# Editing an antibody Fv against an AraC-type domain protein

The target was an AraC-type arabinose-binding/dimerisation domain-containing protein from Actinomycetes.

Target sequence: MPGVPQGHGEEPMPAPLCDVDALATASATGVLWKLTESGRQLDANLVRLGPGHHIAPHAEPDLDVLVLVVSGAGTLGAGVEGEPLPLAAGSLFWLPHGSTRSITAGDDGLAYLTVHRRRPGMRIGRAS

Starting Fv, with VH and VL each numbered sequentially: VH: QVQLQQSGPRLVRPSQTLSLTCAISGDSISSNAAAWSWIRQSPSRGLEWLGRTLIALSVINDYAVSVKSRITVNPDTSRNQFTLQLNSVTPEDTALYYCARKLLIFLSSSIVFGYWGQGTLVTVSS VL: QSALTQPASVSGSPGQSITISCTGTSSDVGNLKSVSWYQQHPDKAPKVLLYEVSKRLSGVSSRFSGSKSGNTASLTISGLQAEDQADYHCSSRLSGATVVFGGGTKLTVL

Computed backbone of the complex, before any changes:
């Protein structure tokens, strides 16, 4: 924006963030990595679920979420009667706000990346 | 320009602990949650991956089943290095030891090591 | 750990093509989706040539090509040159972070 000074005179630059494959192949489970860049407009998380792990049906009322499967396999339940959708490496899913979803990891576990807009908090952020 | 420089004793007695250090220059050990590995090579077993460390929300280590009970890999962010400790060594642990860094390859199932230390020949004998 | 099986040695004359095989012996490596190839000259660390069966790393000559059929991956070197004399290792990813290497193949250029 013309005429708006930068904070401390620093400009965010494109940068590598992490080796997603190295994280996805870890023996550890849970949230293994988060986007933490200052001033970010997006949040991202890398999550690994152990074999057979189930995330119960839930909804995100305010955020659209992209989910990219990095490794492993599993199923996505969309809260609608019908067959669960298969999750495999390279699958990219759109989870609109308010939709119900559940996730079940397969026998080899499941690793996936989520991306969504940053929730407004005590700090000023930009909607994308 | 990532460079890996190894150091450590070249002779270790049986039952003792083998300890090696890999110093990193041209990048930070914590950059990008990159994976840093130890790999050894011997005439009888060829190349053998031993384990790795990476720093994300926490330190994450993974070890080869064959050495899992005896191995520890530790990162040291203040010195920008990582170490190998292999306990209770026998003459079968005699090998050329390398540290290495995994290449980042987007959406690939391959694990490949593009940066290697110079190698340290460790002899285990009495 | 499961081993990938490679021939111990292969030889060829300058200008010829040679092929080095890498055979998985179990379900751990049966897919061979992640097979990589390394070249190692004496007293040097291995250098990556190919990953994901057939993809060349930047700067690797197009004389090096890779393929697979069933449980066997192959490295082919065309237009053989004296500098190709080296040890060649295949590797594959097992489950998780584990990597397995073949026993290596010594290529002699006659």
């Amino acid at each position: 924006m013309p005429g708006v000074p930068q904070g401390h005179g620093e400009e965010p630059m494109p940068a590598p963030l992490c080796d997603v494959d190295a994280l996805a192949t870890a023996s550890a489970t849970g949230v293994l990595w988060k986007l933490t860049e200052s001033g970010r407009q997006l949040d991202a998380n890398l999550v690994r679920l152990g074999p057979g792990h189930h995330i119960a049906p839930h909804a995100e009322p305010d955020l659209d979420v992209l989910v990219l499967v990095v490794s492993g396999a599993g199923t996505l339940g969309a809260g609608v009667e019908g067959e669960p959708l298969p999750l495999a490496a390279g699958s990219l899913f759109w989870l609109p706000h308010g939709s119900t979803r559940s996730i079940t990891a397969g026998d080899d576990g499941l690793a996936y990346l989520t991306v969504h807009r940053r929730r407004p908090g005590m700090r000023i952020g930009r909607a994308s | 320009q990532v460079q890996l420089q190894q150091s450590g004793p070249r002779l270790v007695r049986p039952s003792q602990t083998l300890s090696l250090t890999c110093a990193i220059s041209g990048d930070s050990i914590s950059s990008n949650a990159a994976a840093w590995s130890w790999i050894r090579q011997s005439p009888s077993r060829g190349l053998e991956w031993l384990g790795r460390t990476l720093i994300a929300l926490s330190v994450i280590n993974d070890y080869a089943v064959s050495v899992k009970s005896r191995i520890t890999v530790n990162p040291d962010t203040s010195r920008n290095q990582f170490t190998l400790q292999l306990n209770s060594v026998t003459p079968e642990d005699t090998a050329l030891y390398y540290c290495a860094r995994k290449l980042l390859i987007f959406l690939s199932s391959s694990i490949v090591f593009g940066y290697w230390g110079q190698g340290t020949l460790v002899t285990v004998s009495s | 750990q499961s081993a990938l099986t490679q021939p111990a040695s292969v030889s060829g004359s300058p200008g010829q093509s040679i092929t080095i095989s890498c055979t998985g012996t179990s379900s751990d490596v049966g897919n061979l989706k992640s097979v990589s190839w390394y070249q190692q000259h004496p007293d040097k660390a291995p250098k990556v040539l190919l990953y994901e069966v057939s993809k060349r790393l930047s700067g690797v000559s197009s004389r090096f090509s890779g393929s697979k059929s069933g449980n066997t991956a192959s490295l082919t070197i065309s237009g053989l040159q004296a500098e190709d004399q080296a040890d060649y290792h295949c590797s594959s990813r097992l489950s998780g972070a584990t990597v397995v290497f073949g026993g290596g193949t010594k290529l002699t250029v006659l």

Nothing was measured in a lab: every structure and every effect described here was a computer prediction.

## Round 1: VH A33->N and VH L57->V

VH A33 rested against target L23. VH L57 lay across target strand residues V31, L32 and W33, with a backbone hydrogen bond to L32. Predicted affinity was lower after the two replacements, so the starting design remained the parent sequence.

The variant could not be placed reliably on the target. A polar asparagine and a shorter valine may both have suited these hydrophobic contacts poorly, but neither was tested alone.

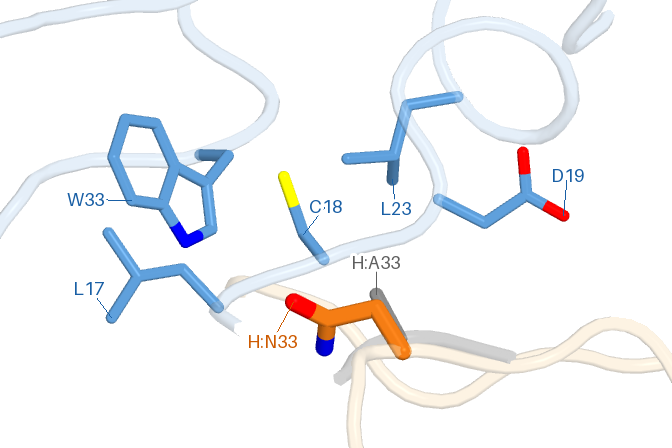
VH A33->N near target L23 and W33, with the old side chain in gray, the new one in orange and target residues in blue. Here and below, any dashes link polar atoms that lie close in one sampled model; the text counts only contacts that most of the models share.

## Round 2: VH N32->L

VH N32 touched target P16 and L17, and its backbone hydrogen-bonded to that of target D19. Leucine was predicted to be neutral and was not kept.

It preserved those contacts and also reached target C18. The backbone bond, which needs no particular side chain, may have mattered more than extra packing.

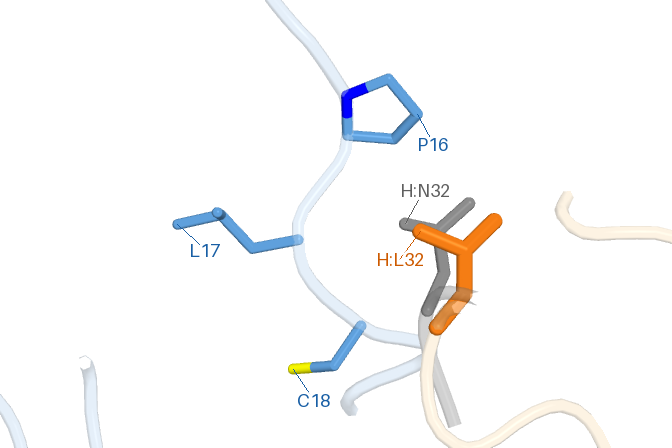
VH N32->L beside target P16, L17 and C18.

## Round 3: VH S108->T and VL G96->D

VH S108 had no consistent contact with the target, while VL G96 grazed target T25. The modelled interaction got weaker, and both replacements were dropped.

No dependable binding geometry emerged. Aspartate may have been unwelcome near a target surface with several aspartates of its own, although the threonine could also have been responsible.

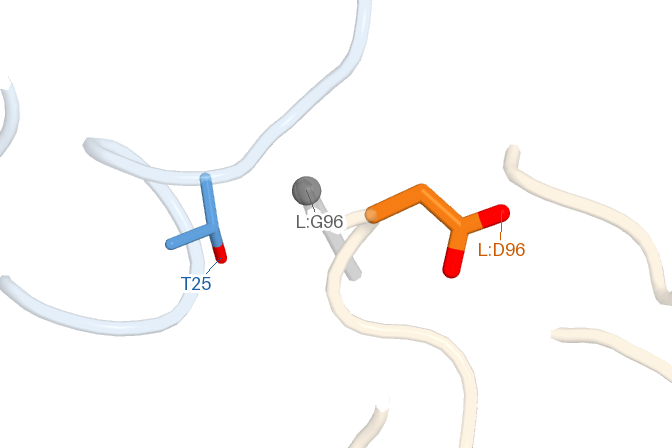
VL G96->D beside target T25.

## Round 4: VH L57->Y, VH I60->Q and VL G96->P

In CDR-H2, VH L57 covered the target strand, and VH I60 sat against target A26, A28 and L32. VL G96 lay at the edge of target T25. This variant was predicted to bind far more weakly and was discarded.

Its position on the target was uncertain. Bulky tyrosine and polar glutamine may have disrupted the hydrophobic patch, or proline may have distorted CDR-L3.

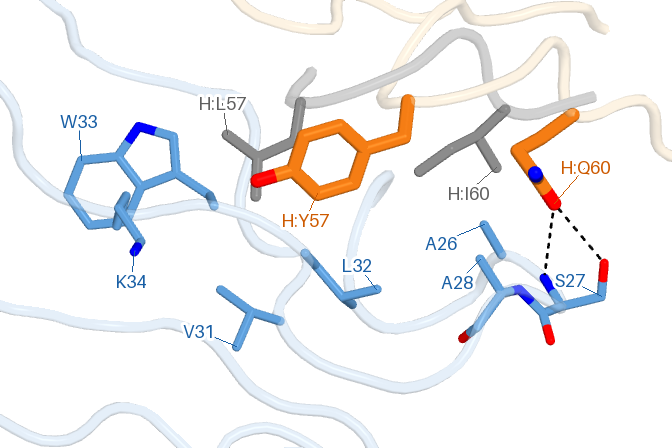
VH L57->Y and VH I60->Q with target A26, A28, V31, L32 and W33.

## Round 5: VH L104->N and VL R93->Q

VH L104 leaned on target D19, and VL R93 formed a salt bridge with target D21. Predicted affinity fell sharply, leaving the parent sequence unchanged.

There was no trustworthy complex to inspect. Glutamine could not have kept the salt bridge, but that alone did not establish the cause.

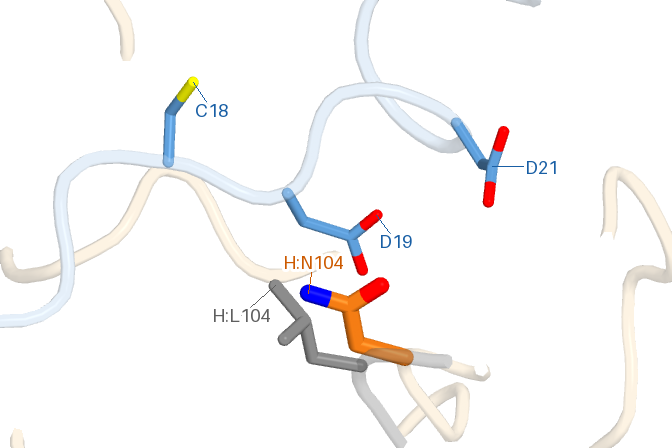
VH L104->N near target C18, D19 and D21.

## Round 6: VH N32->R, VH L104->T and VL R93->T

The same neighbours of target D19 and D21 now became threonines, while VH N32, beside target P16 and L17, became arginine. The combination was predicted to be neutral and was not adopted.

VH R32 kept the old contacts, VH T104 hydrogen-bonded to target D19, and VL T93 lost touch with the target. Elsewhere, VH F106 met target V20, the VH L107 backbone bonded to target D21, and VH K102 took over from VH R52 in packing against target A22. These gains may have offset the missing salt bridge, which appeared dispensable in this setting.

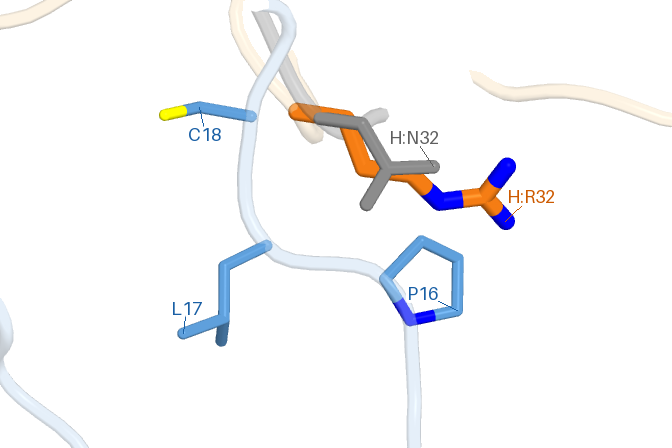
VH N32->R beside target P16, L17 and C18.

## Round 7: VH K102->Q and VH S110->K

VH K102 formed salt bridges with target D19 and D21, whereas VH S110 had no regular target partner. The modelled interaction became much weaker, and the pair was rejected.

No reliable arrangement of the complex was found. Net charge was unchanged, which suggested that the positive charge had to sit right by those aspartates, though the new lysine may have done harm of its own.

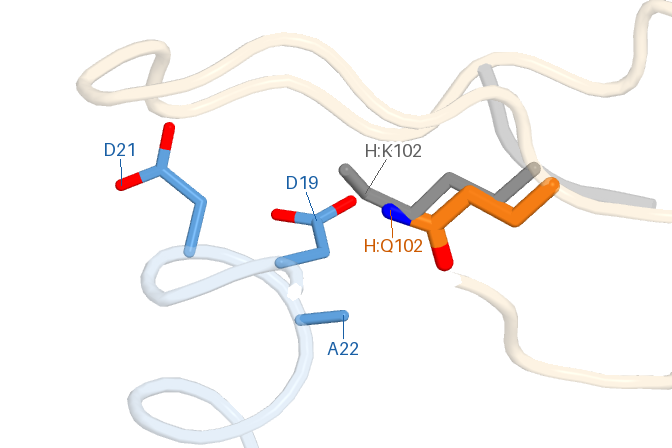
VH K102->Q with target D19, D21 and A22.

## Round 8: VH S31->A and VL G96->K

VH S31 made no lasting target contact, and VL G96 only brushed target T25. Predicted affinity was higher, and this variant became the parent sequence.

VL K96 packed against target T25 and hydrogen-bonded to the backbone of target D108, despite the positive charge of target R48 nearby. VH A31 gained no contact, so the long lysine was the likelier contributor, although it was not tested separately.

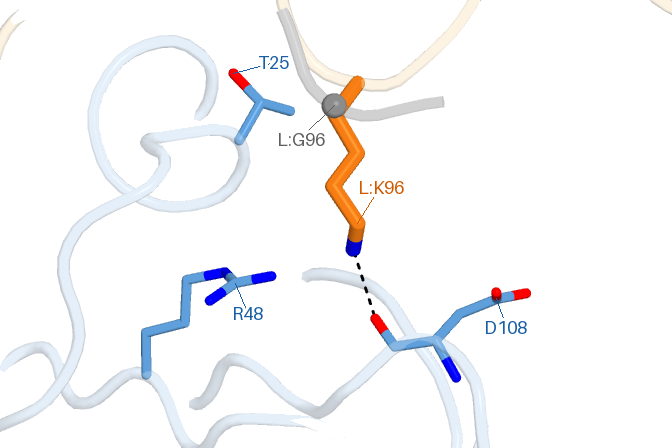
VL G96->K among target T25, R48 and D108.

## Round 9: VH L57->N, VH I60->V and VH N61->S

VH L57 and I60 covered the hydrophobic patch around target L32, and the VH N61 backbone bonded to target S27. Together, the replacements were predicted to be deleterious, so none was kept.

VH N57 still held target L32 and bonded to the V31 backbone, but no longer packed against V31 or W33. VH V60 fell short of target L32, VH S61 only skimmed target S27, and VH D62 lost target A26. The new hydrogen bond probably could not repay the lost packing.

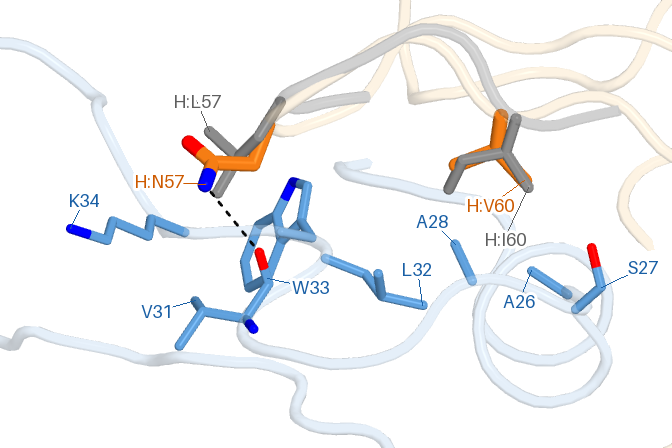
VH L57->N and VH I60->V with target A26, A28, V31, L32 and W33.

## Round 10: VH I29->V, VH S58->R and VL G30->K

None of the three original residues consistently touched the target. Predicted affinity stayed about the same, and the parent sequence was retained.

VH R58 hydrogen-bonded to the backbone of target T29, while VH I60 slipped off target A26. That gain and loss may have cancelled. The other two new residues found no target partner.

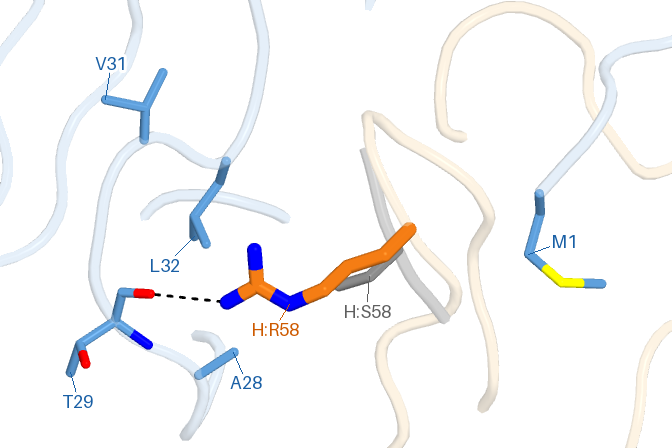
VH S58->R near target A28, T29 and V31.

## Round 11: VH A34->R, VH S58->R and VL L57->P

VH S58 was replaced again, now alongside VH A34 and VL L57, which also lacked stable target contacts. This variant was predicted to bind more tightly, and all three replacements were carried forward.

As before, VH R58 bonded to target T29 and VH I60 lost target A26. Neither VH R34 nor VL P57 engaged the target, so the contacts did not explain the difference from round 10.

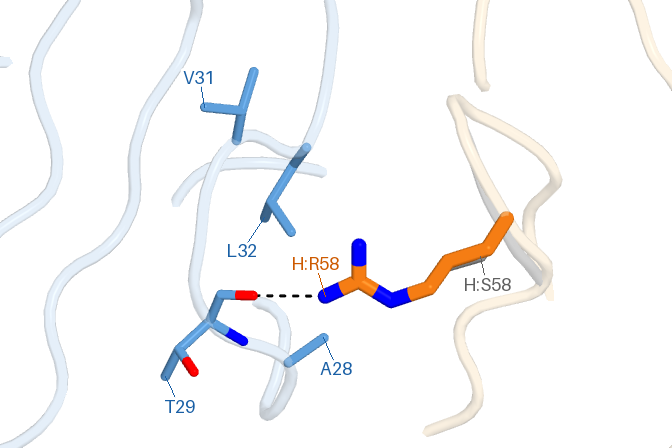
VH S58->R with target A28, T29, V31 and L32.

## Round 12: VH I111->A and VL G30->K

VH I111 made glancing contact with target D21, and VL G30 had no steady partner. The modelled interaction got stronger, and both replacements entered the parent sequence.

Neither new side chain held on to the target, but VH R52 gained a hydrogen bond to target T25. The effect may have been indirect, perhaps through the loops settling differently.

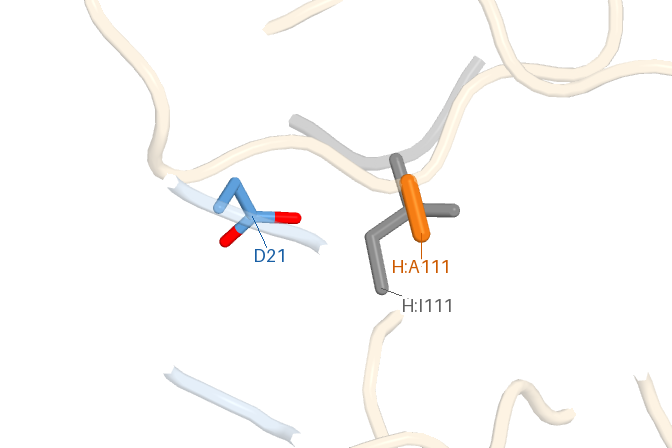
VH I111->A near target D21.

## Round 13: VH A56->V, VH S108->K and VL K96->Q

VH A56 lightly touched target L23 and L32, and VH S108 by now grazed target D21. VL K96 engaged target T25 and D108. The set was predicted to be strongly deleterious and was dropped.

The binding geometry was too uncertain to read. Losing the lysine's contacts, crowding by valine or a disturbed CDR-H3 could each have contributed.

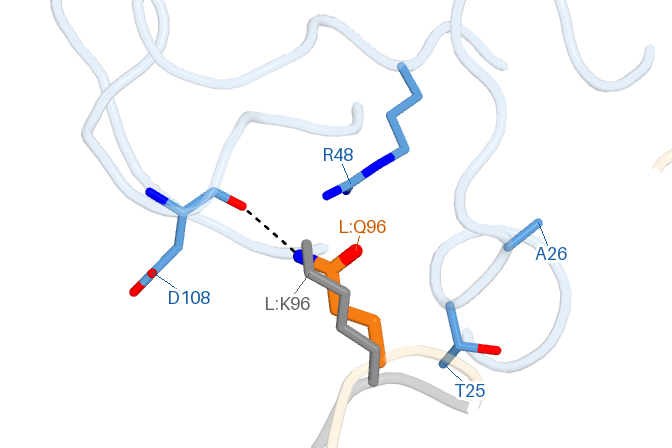
VL K96->Q with target T25, R48 and D108.

## Round 14: VH L104->D

VH L104, in CDR-H3, still rested on target D19. With aspartate there, predicted affinity was higher, and the replacement was kept.

VH D104 made no persistent target contact, while VH F106 now packed against target P16. An acid is an unlikely partner for target D19, so the benefit may have come from a shift in the loop. The asparagine and threonine tried here had come with other replacements, which prevented a direct comparison.

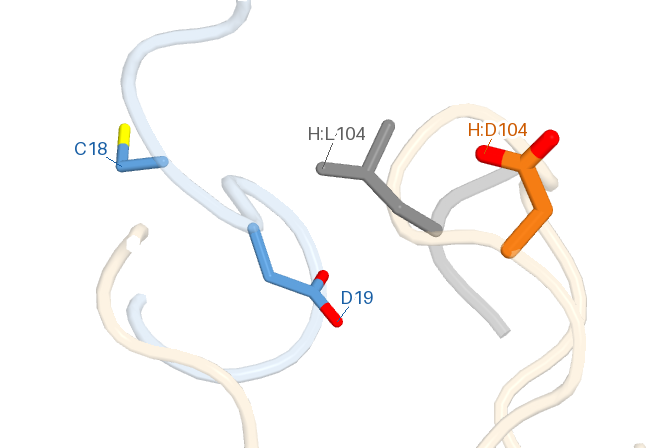
VH L104->D near target C18 and D19.

## The resulting design

The round 14 variant was the best overall, with a confidently modelled interface and far higher predicted affinity than the start. It carried VH S31->A, A34->R, S58->R, L104->D and I111->A, plus VL G30->K, L57->P and G96->K.

Final sequence: VH: QVQLQQSGPRLVRPSQTLSLTCAISGDSISANARAWSWIRQSPSRGLEWLGRTLIALRVINDYAVSVKSRITVNPDTSRNQFTLQLNSVTPEDTALYYCARKLDIFLSSSAVFGYWGQGTLVTVSS VL: QSALTQPASVSGSPGQSITISCTGTSSDVKNLKSVSWYQQHPDKAPKVLLYEVSKRPSGVSSRFSGSKSGNTASLTISGLQAEDQADYHCSSRLSKATVVFGGGTKLTVL

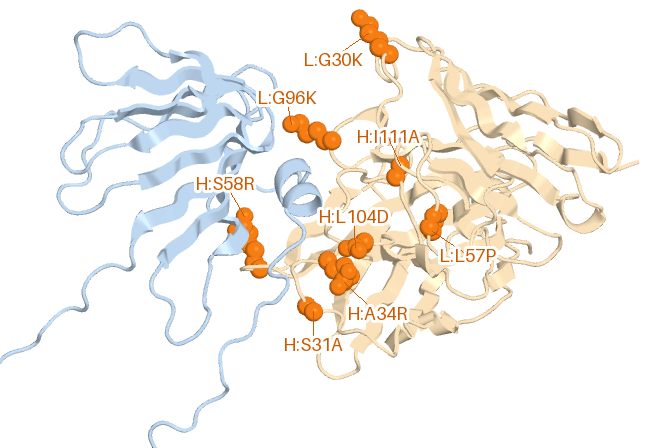
The whole final complex, with the target in pale blue, the binder in pale orange and side chains that differ from the start as orange spheres.

## What this target wants from a binder

The predictions favored positive charge facing target D19 and D21. VH K102 bridged both, while VL R93 reached D21 and could be spared in one combination. They also favored large aliphatic side chains at VH 57 and 60, over the patch around target L32.

Around that core, VH A33 met target L23, VH L54 met A22, VH R52 bonded to A22 and T25, and VH D62 bonded to S27. VH 32 kept its backbone bond to target D19 as asparagine, leucine or arginine. The favored designs also placed a lysine at VL 96, reaching target T25 and D108, and aspartate was preferred to leucine at VH 104, with VH F106 resting on target P16.

The predictions argued against neutralizing VH K102, making VH 57 and 60 shorter or more polar, and putting aspartate, proline or glutamine at VL 96. Each of those warnings came from combined replacements, so none was pinned to a single residue.